# Side-chain changes in a minibinder against an EGF-like calcium-binding domain-containing protein

The target is an EGF-like calcium-binding domain-containing protein, and the sequence used here may cover only one domain of it.

Target sequence: DVDECALGSHNCSSDQTCYNIQGSFRCLSYDCPPNYRRASDTRCERISCHDYLGCADAPARITHYALTFPDSVRTPANIFRIGPSPAFVGDSILLSIPSGNELGYFATRKLNSHTGVVLLRRPIVGGAHDFLLEAEMKLFRQGTVTSFVAKIFVFITTSPF

Starting minibinder, 78 residues: SDEENEELGKKAIKNGIKLFEDEHQRNYLLKDGDKWYYVRILIDPDDGTIFNVLVSELPKEPTEEQIEKWRKFLESQR

Predicted complex (target, then binder):
Amino acid sequence: DVDECALGSHNCSSDQTCYNIQGSFRCLSYDCPPNYRRASDTRCERISCHDYLGCADAPARITHYALTFPDSVRTPANIFRIGPSPAFVGDSILLSIPSGNELGYFATRKLNSHTGVVLLRRPIVGGAHDFLLEAEMKLFRQGTVTSFVAKIFVFITTSPF
Amino acid sequence: SDEENEELGKKAIKNGIKLFEDEHQRNYLLKDGDKWYYVRILIDPDDGTIFNVLVSELPKEPTEEQIEKWRKFLESQR
Repeated sequence: DVDECALGSHNCSSDQTCYNIQGSFRCLSYDCPPNYRRASDTRCERISCHDYLGCADAPARITHYALTFPDSVRTPANIFRIGPSPAFVGDSILLSIPSGNELGYFATRKLNSHTGVVLLRRPIVGGAHDFLLEAEMKLFRQGTVTSFVAKIFVFITTSPF
Repeated sequence: SDEENEELGKKAIKNGIKLFEDEHQRNYLLKDGDKWYYVRILIDPDDGTIFNVLVSELPKEPTEEQIEKWRKFLESQR
């Protein structure tokens, strides 16, 4: 395999991150939407909502992740854990995948009141696939509901060997 | 099943060939019986106490050349 990102043979724009996959590369955009400030290369945090009615329904934080695994991974497989860190007594979460799961390969599952996972339900068919999942956690804490989003780039590759 | 994957994860930590490790993941190759597996343990970087186990069965025993190529690939994604 050639490391296209290190060799500079990629054509990603300056605001994208080059990410190697087996035999190729991908250009990832970790954009922060309007009303978000950049907290890190991968994380966006919502600016105040005091004067914007619909803002409170938007996620308080958006974090970007990238992961790869072969299409032969055994299913069901927990691919991503979600939960507050730290968790406080009385925390409760509600999980969903509002975007990127149109083919139905993924689901969410709670492990307890404050921790859950995104899981791959069934084998990937047809070889390599790219997914961009938006997994949402709604955290119920002390009478308040806050939304958090993980944007998860999932790259399914053909056999690693 | 989740139970089978967890057991393979425990075996990989104890007996596996380490491919790659950082604060987010640990990746192993594991021979268990007559079969070879790729095992990835995912770590929550904030508290380090929660992990997921991903398992993929390999079609055959990996060669040293394949292992080194895979180690290099994983490092390139750092």

The site spans strands and loops of the target. The strands contribute Y19 to I21, Y65, L67 to P70 and A77 to R81, along with R43 and R109. The loop residues include D3, Q22, S72 to R74 and the C-terminal P160 and F161.

All structures and binding outcomes described here come from computation, and none has been measured. Each trial alters the best design so far, called the template, and is compared with it.

## Trial 1: W to Q at position 70

In this binder, W to Q at position 70 greatly boosts predicted binding. In the binder's second helix, W70 rests against target P160 and F161. Q70 keeps those contacts and adds a hydrogen bond to target Q22, suggesting that a slimmer side chain with a polar tip suits this partly polar spot. The variant becomes the template.

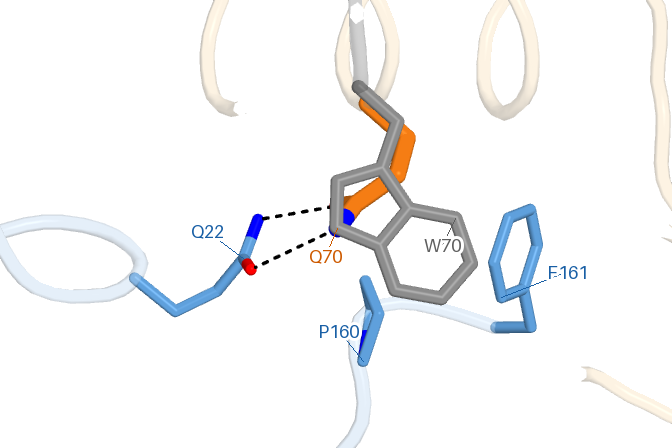
W to Q at position 70, with the old side chain in gray, the new one in orange and target Q22, P160 and F161 in blue. Only one of the repeated predictions is pictured each time, with dashes for its possible hydrogen bonds; the text counts only contacts that most of the models share.

## Trial 2: L to F at position 54 and Q to V at position 70

With L to F at position 54 and Q to V at position 70, computed binding comes out far weaker than for the template, which is retained. In the template, L54 touches target V73 and Q70 hydrogen-bonds to target Q22. The variant cannot be placed reliably on the target. Crowding by phenylalanine or valine's lack of a polar group could be responsible.

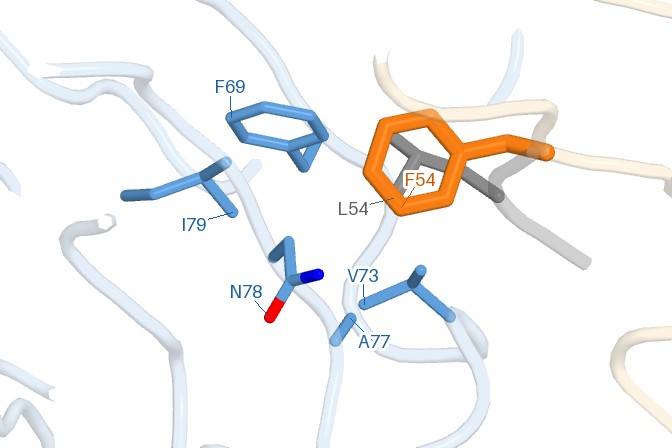
L to F at position 54, near target F69, V73 and A77.

## Trial 3: L to S at position 58

Once L to S at position 58 is introduced, the design is predicted to become a much weaker binder, and the change is dropped. L58 reaches from a binder loop to target F161. The variant yields no dependable complex, but small, polar serine is probably a poor replacement for leucine against an aromatic ring.

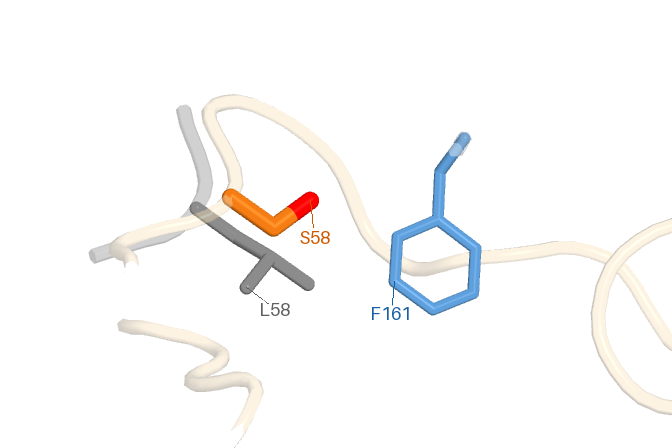
L to S at position 58, with target F161.

## Trial 4: F to Y at position 51 and F to K at position 73

After F to Y at position 51 and F to K at position 73, modelled binding is sharply reduced. In the template, F51 lies against target R81, and F73 covers target N20, I21 and Q22. The variant's binding geometry is uncertain. Replacing a ring with a charged chain may cost packing, although the added hydroxyl at position 51 could also matter. Neither change is kept.

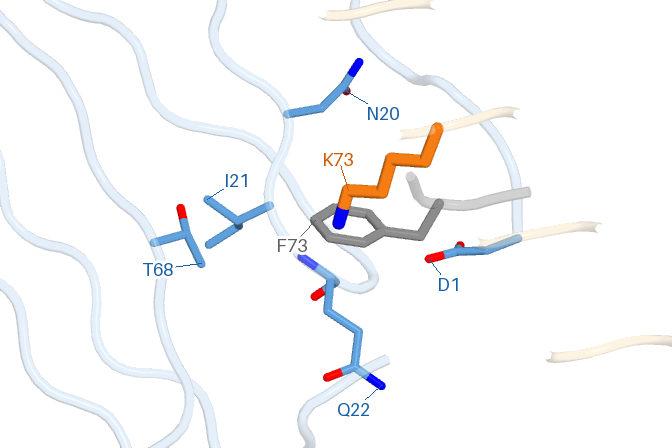
F to K at position 73, near target N20, I21 and Q22.

## Trial 5: R to Q at position 40

Introducing R to Q at position 40 raises the binder's predicted affinity. Both side chains hydrogen-bond from the binder's third strand to the backbone of target T68. Binder Y38 gains packing with target P70, and binder L42 with target L67 and I79, while binder S56 loses contact with target S72 and V73. The shorter, neutral glutamine may let the sheet settle more favorably. This variant becomes the template.

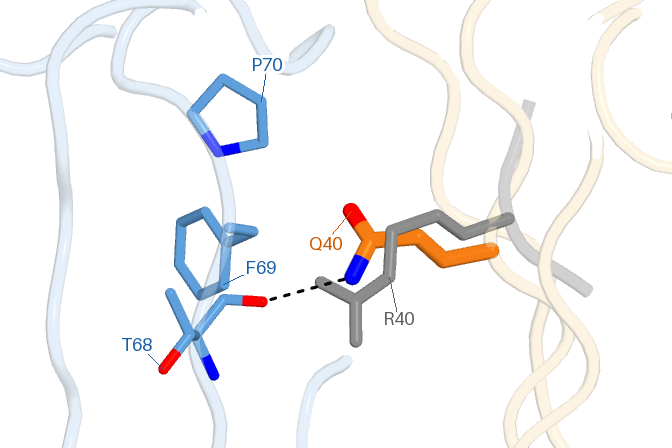
R to Q at position 40, beside target T68, F69 and P70.

## Trial 6: Q to S at position 77

Modelled with the target, the variant with Q to S at position 77 appears to be a weaker binder, so Q77 stays. This glutamine, at the end of the binder's second helix, hydrogen-bonds to target Y19, T68 and the N20 backbone, and lies against Y19 and N20. Serine bonds only to N20 and is probably too short to span the patch.

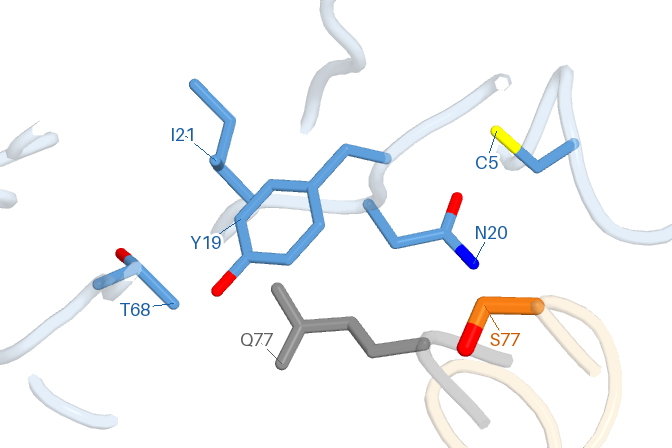
Q to S at position 77, with target Y19, N20 and T68.

## Trial 7: V to Y at position 55

In this binder, V to Y at position 55 reduces predicted binding and is not adopted. Either residue, on the binder's fourth strand, touches target R74 and pairs with it through a backbone hydrogen bond. Neighboring binder S56 loses its contact with target P70. Valine's preference for strands may help hold this edge in place, but the contacts explain little.

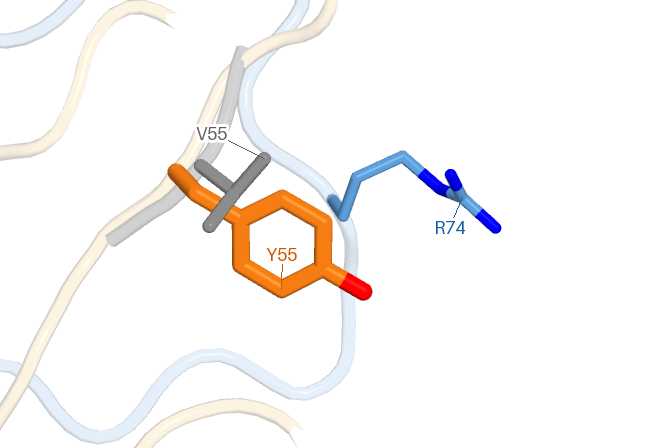
V to Y at position 55, beside target R74.

## Trial 8: Q to F at position 77

With Q to F at position 77, computed binding comes out about equal to that of the template, which stays. Glutamine's hydrogen bonds give way to packing against target Y19, A66, L67, T68, F153 and F155. Broader nonpolar contact appears to offset the lost polar bonds, though contacts elsewhere also shift.

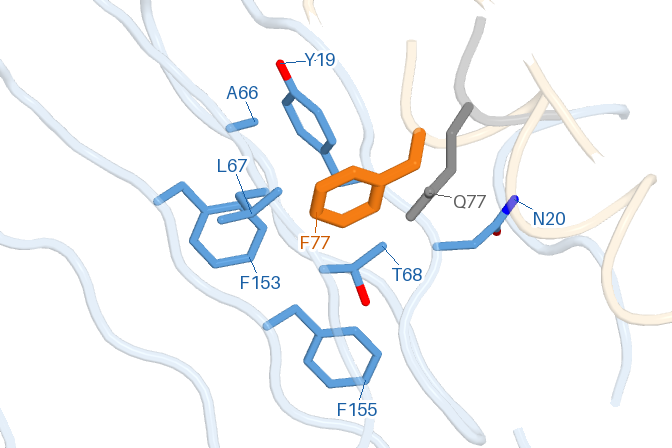
Q to F at position 77, among target Y19, T68, F153 and F155.

## Trial 9: S to A at position 76

Once S to A at position 76 is introduced, the binder is expected to bind more weakly, so serine is kept. Binder S76 sits against target D3 and N20, whereas alanine makes no lasting contact. Binder Q77 also loses its hydrogen bond to target Y19. The hydroxyl may help seat the helix end on this polar surface.

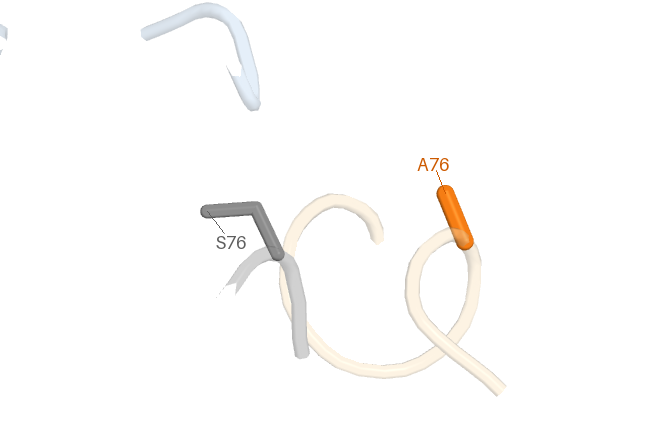
S to A at position 76, with the earlier binder overlaid on the new pose and no target residue drawn.

## Trial 10: S to M at position 56 and L to W at position 58

Predicted binding after S to M at position 56 and L to W at position 58 is greatly reduced. In the template, S56 meets target P70 and L58 meets target F161. No trustworthy arrangement emerges for the variant. Either larger side chain might overfill this region, and both are discarded.

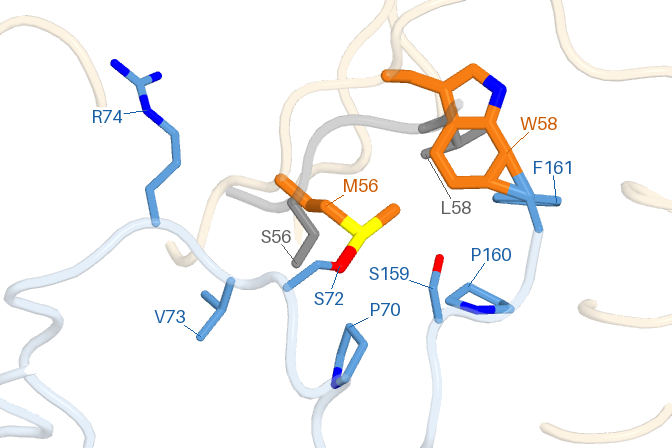
S to M at position 56 and L to W at position 58, near target P70, P160 and F161.

## Trial 11: D to P at position 46

Introducing D to P at position 46 leaves predicted affinity about the same, and the template stands. Proline gives up the aspartate's salt bridge to target R43, while binder D44, D47 and T49 lose their polar links to target R81. These loop interactions may contribute little overall, as is common where water competes for charged groups.

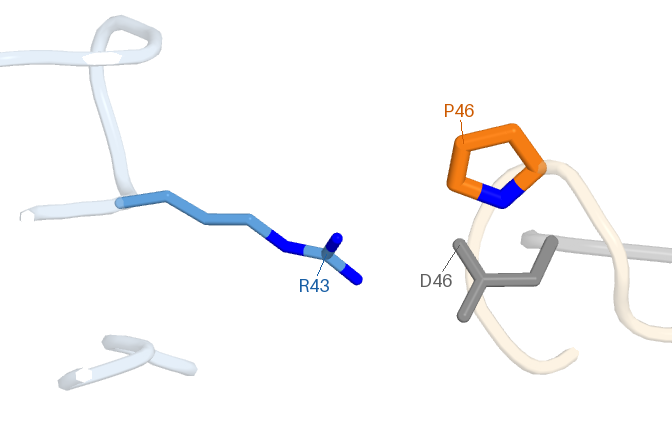
D to P at position 46, with target R43.

## Trial 12: V to A at position 55 and S to F at position 56

The variant with V to A at position 55 and S to F at position 56 is modelled as a far weaker binder and is set aside. Binder A55 keeps the backbone hydrogen bond to target R74 but loses valine's packing. Binder F56 touches target S72 and V73 as well as P70. Lost packing, excess bulk or both could explain the decline.

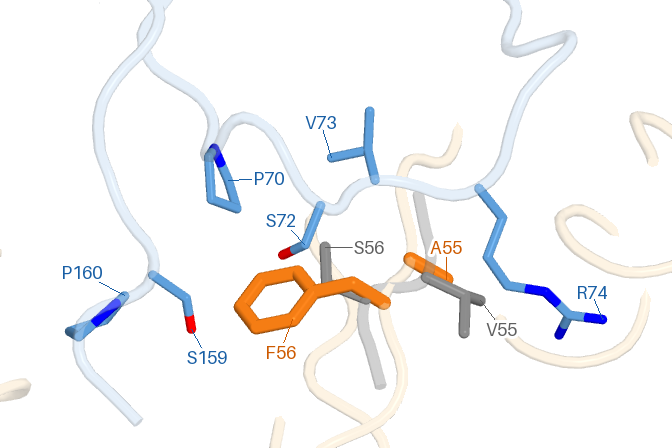
V to A at position 55 and S to F at position 56, beside target P70, S72, V73 and R74.

## Trial 13: Q to F at position 66

In this binder, Q to F at position 66 lowers computed binding, so the template is unchanged. Binder Q66 touches target F161 and hydrogen-bonds to its backbone. Phenylalanine contacts target P160 and F161 without that bond, and binder P62 loses contact with F161. The rigid ring may disturb the residues gathered around the target's C-terminus.

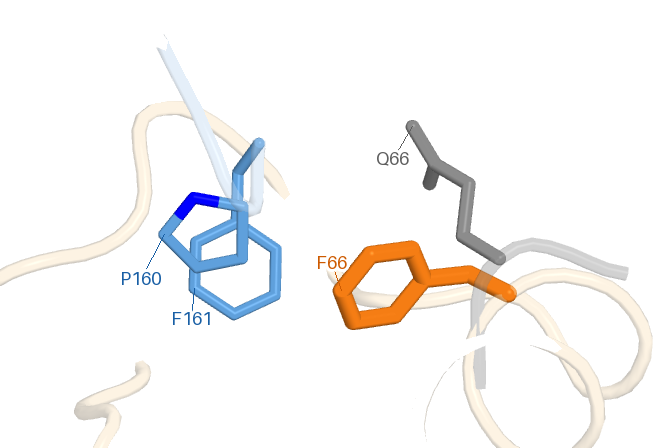
Q to F at position 66, with target P160 and F161.

## Trial 14: K to R at position 69

With K to R at position 69, predicted binding roughly matches the template's. Lysine only grazes target D1, and arginine only brushes target P160. A swap that preserves charge at the rim of the interface plausibly matters little, and the binder keeps K69.

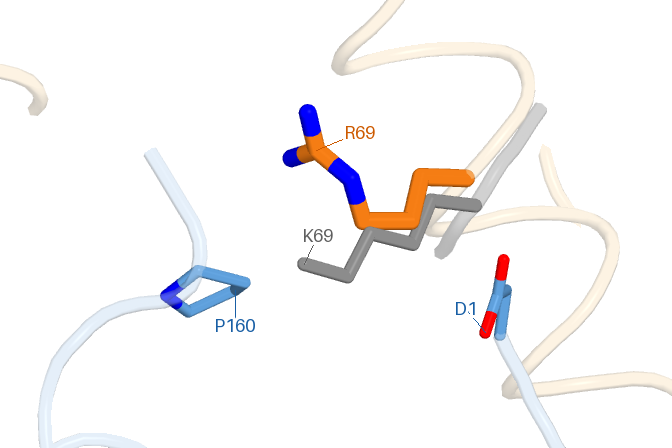
K to R at position 69, with target D1 and P160.

## Trial 15: H to K at position 24 and D to E at position 47

Once H to K at position 24 and D to E at position 47 are introduced, the design is predicted to become a tighter binder. Binder H24 has marginal contact with target Y65, and K24 has no stable partner. Binder E47 keeps the salt bridge that D47 makes to target R81, while some contacts elsewhere disappear. The contacts do not explain the gain, and neither change can be credited alone. Both enter the template.

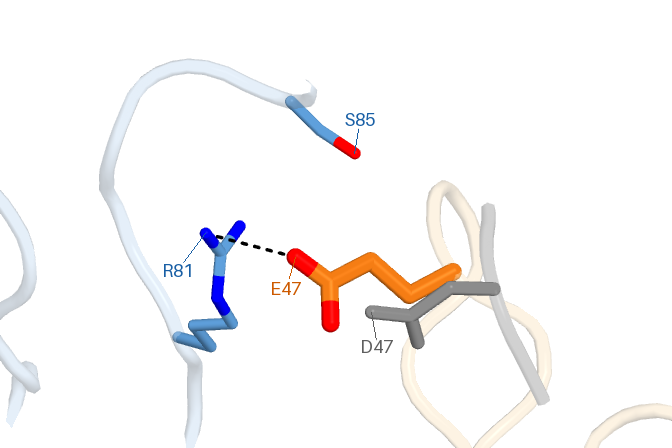
D to E at position 47, near target R81 and S85.

## Trial 16: L to H at position 42

Modelled binding after L to H at position 42 is essentially unchanged, and leucine remains. Leucine touches target I79, whereas histidine touches target L67. Binder D44 and E47 lose their salt bridges to target R81, but D44 pairs with target R43 and binder N52 bonds to the target I79 backbone. The gains and losses seem to cancel.

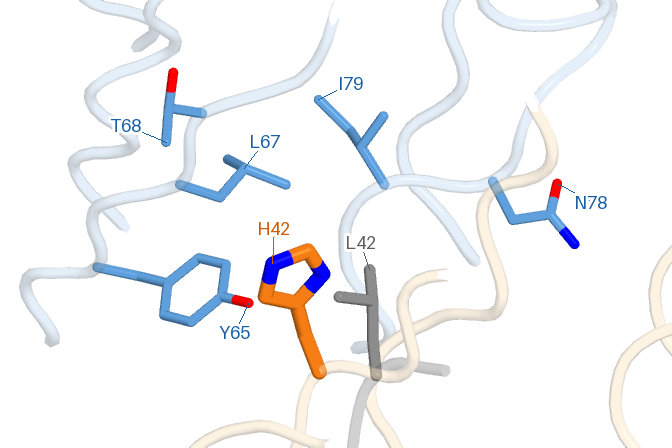
L to H at position 42, among target Y65, L67 and I79.

## Trial 17: Q to L at position 66

Introducing Q to L at position 66 roughly preserves computed affinity, and the template stays. Leucine keeps the packing against target F161 without the hydrogen bond to its backbone. That bond therefore seems dispensable, which points to size or shape as phenylalanine's drawback at this position.

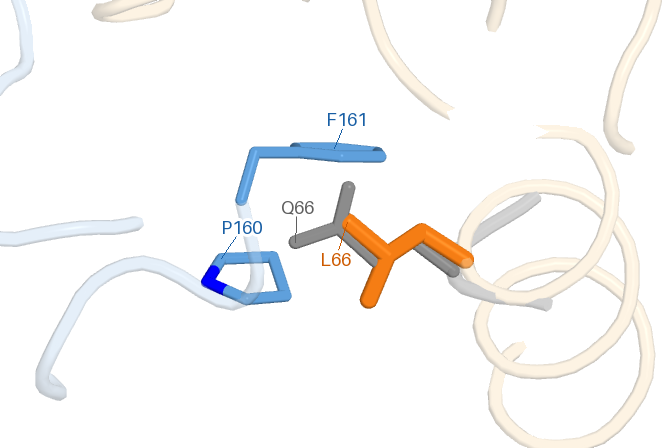
Q to L at position 66, beside target P160 and F161.

## Trial 18: L to I at position 58 and Q to H at position 77

In the modelled complex, the variant with L to I at position 58 and Q to H at position 77 appears to bind more weakly. Binder I58 still touches target F161, but binder P59 no longer does. Binder H77 rests on target Y19 and lacks glutamine's bond to the target N20 backbone. Salt bridges to target R81 are also lost. Either change could be responsible, and neither is carried forward.

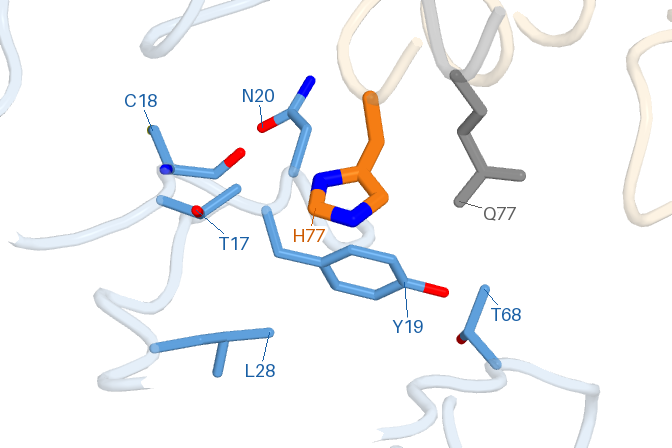
Q to H at position 77, near target Y19, N20 and T68.

## Trial 19: L to Y at position 29

In this binder, L to Y at position 29 does not appreciably alter predicted binding and is not adopted. From the binder's second strand, both residues touch target F161, and tyrosine adds a hydrogen bond to the target P160 backbone. Losses elsewhere, including the bond from binder Q70 to target Q22, may offset that addition.

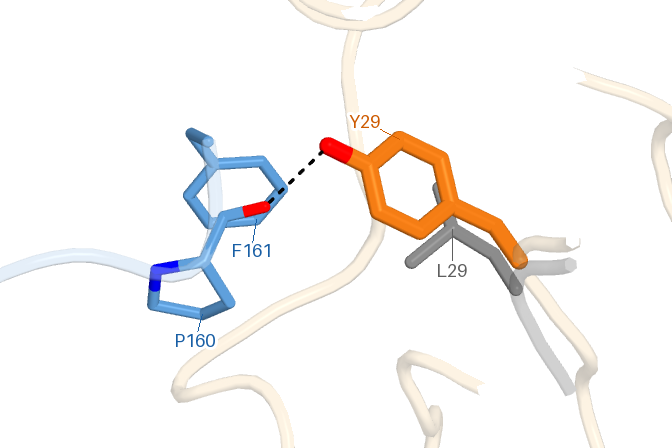
L to Y at position 29, with target P160 and F161.

## The final design

The best design is the template from trial 15, which is predicted to bind far better than the starting minibinder. It carries W to Q at position 70, R to Q at position 40, H to K at position 24 and D to E at position 47.

Final sequence: SDEENEELGKKAIKNGIKLFEDEKQRNYLLKDGDKWYYVQILIDPDEGTIFNVLVSELPKEPTEEQIEKQRKFLESQR

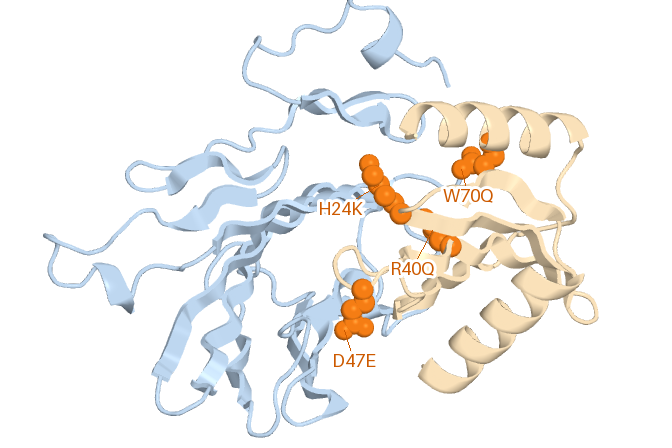
The final complex, with the target in pale blue, the binder in pale orange and the side chains that differ from the start as orange spheres.

## What the predictions favor against this target

The predictions favor a binder that surrounds target F161, here with L29, Y38, L58, P59, P62, Q66 and Q70. Leucine is strongly preferred to serine at binder position 58, as is glutamine to tryptophan at 70. Position 66 accepts glutamine or leucine, and position 29 leucine or tyrosine.

On the binder's sheet, the preferred residues are glutamine at 40, bonding to the target T68 backbone, and valine at 55, pairing with target R74. Along the second helix, binder F73 covers target N20 to Q22, serine is favored over alanine at 76, and position 77 suits either glutamine's hydrogen bonds or phenylalanine's broad packing. The binder's acidic loop faces target R43 and R81, although its salt bridges appear expendable.

The single changes to avoid in the binder are serine at 58 or 77, alanine at 76, tyrosine at 55 and phenylalanine at 66. Added bulk at 54, 56 or 58 and lysine at 73 also accompany large predicted losses, but each occurs only alongside another change, so its individual cost is uncertain.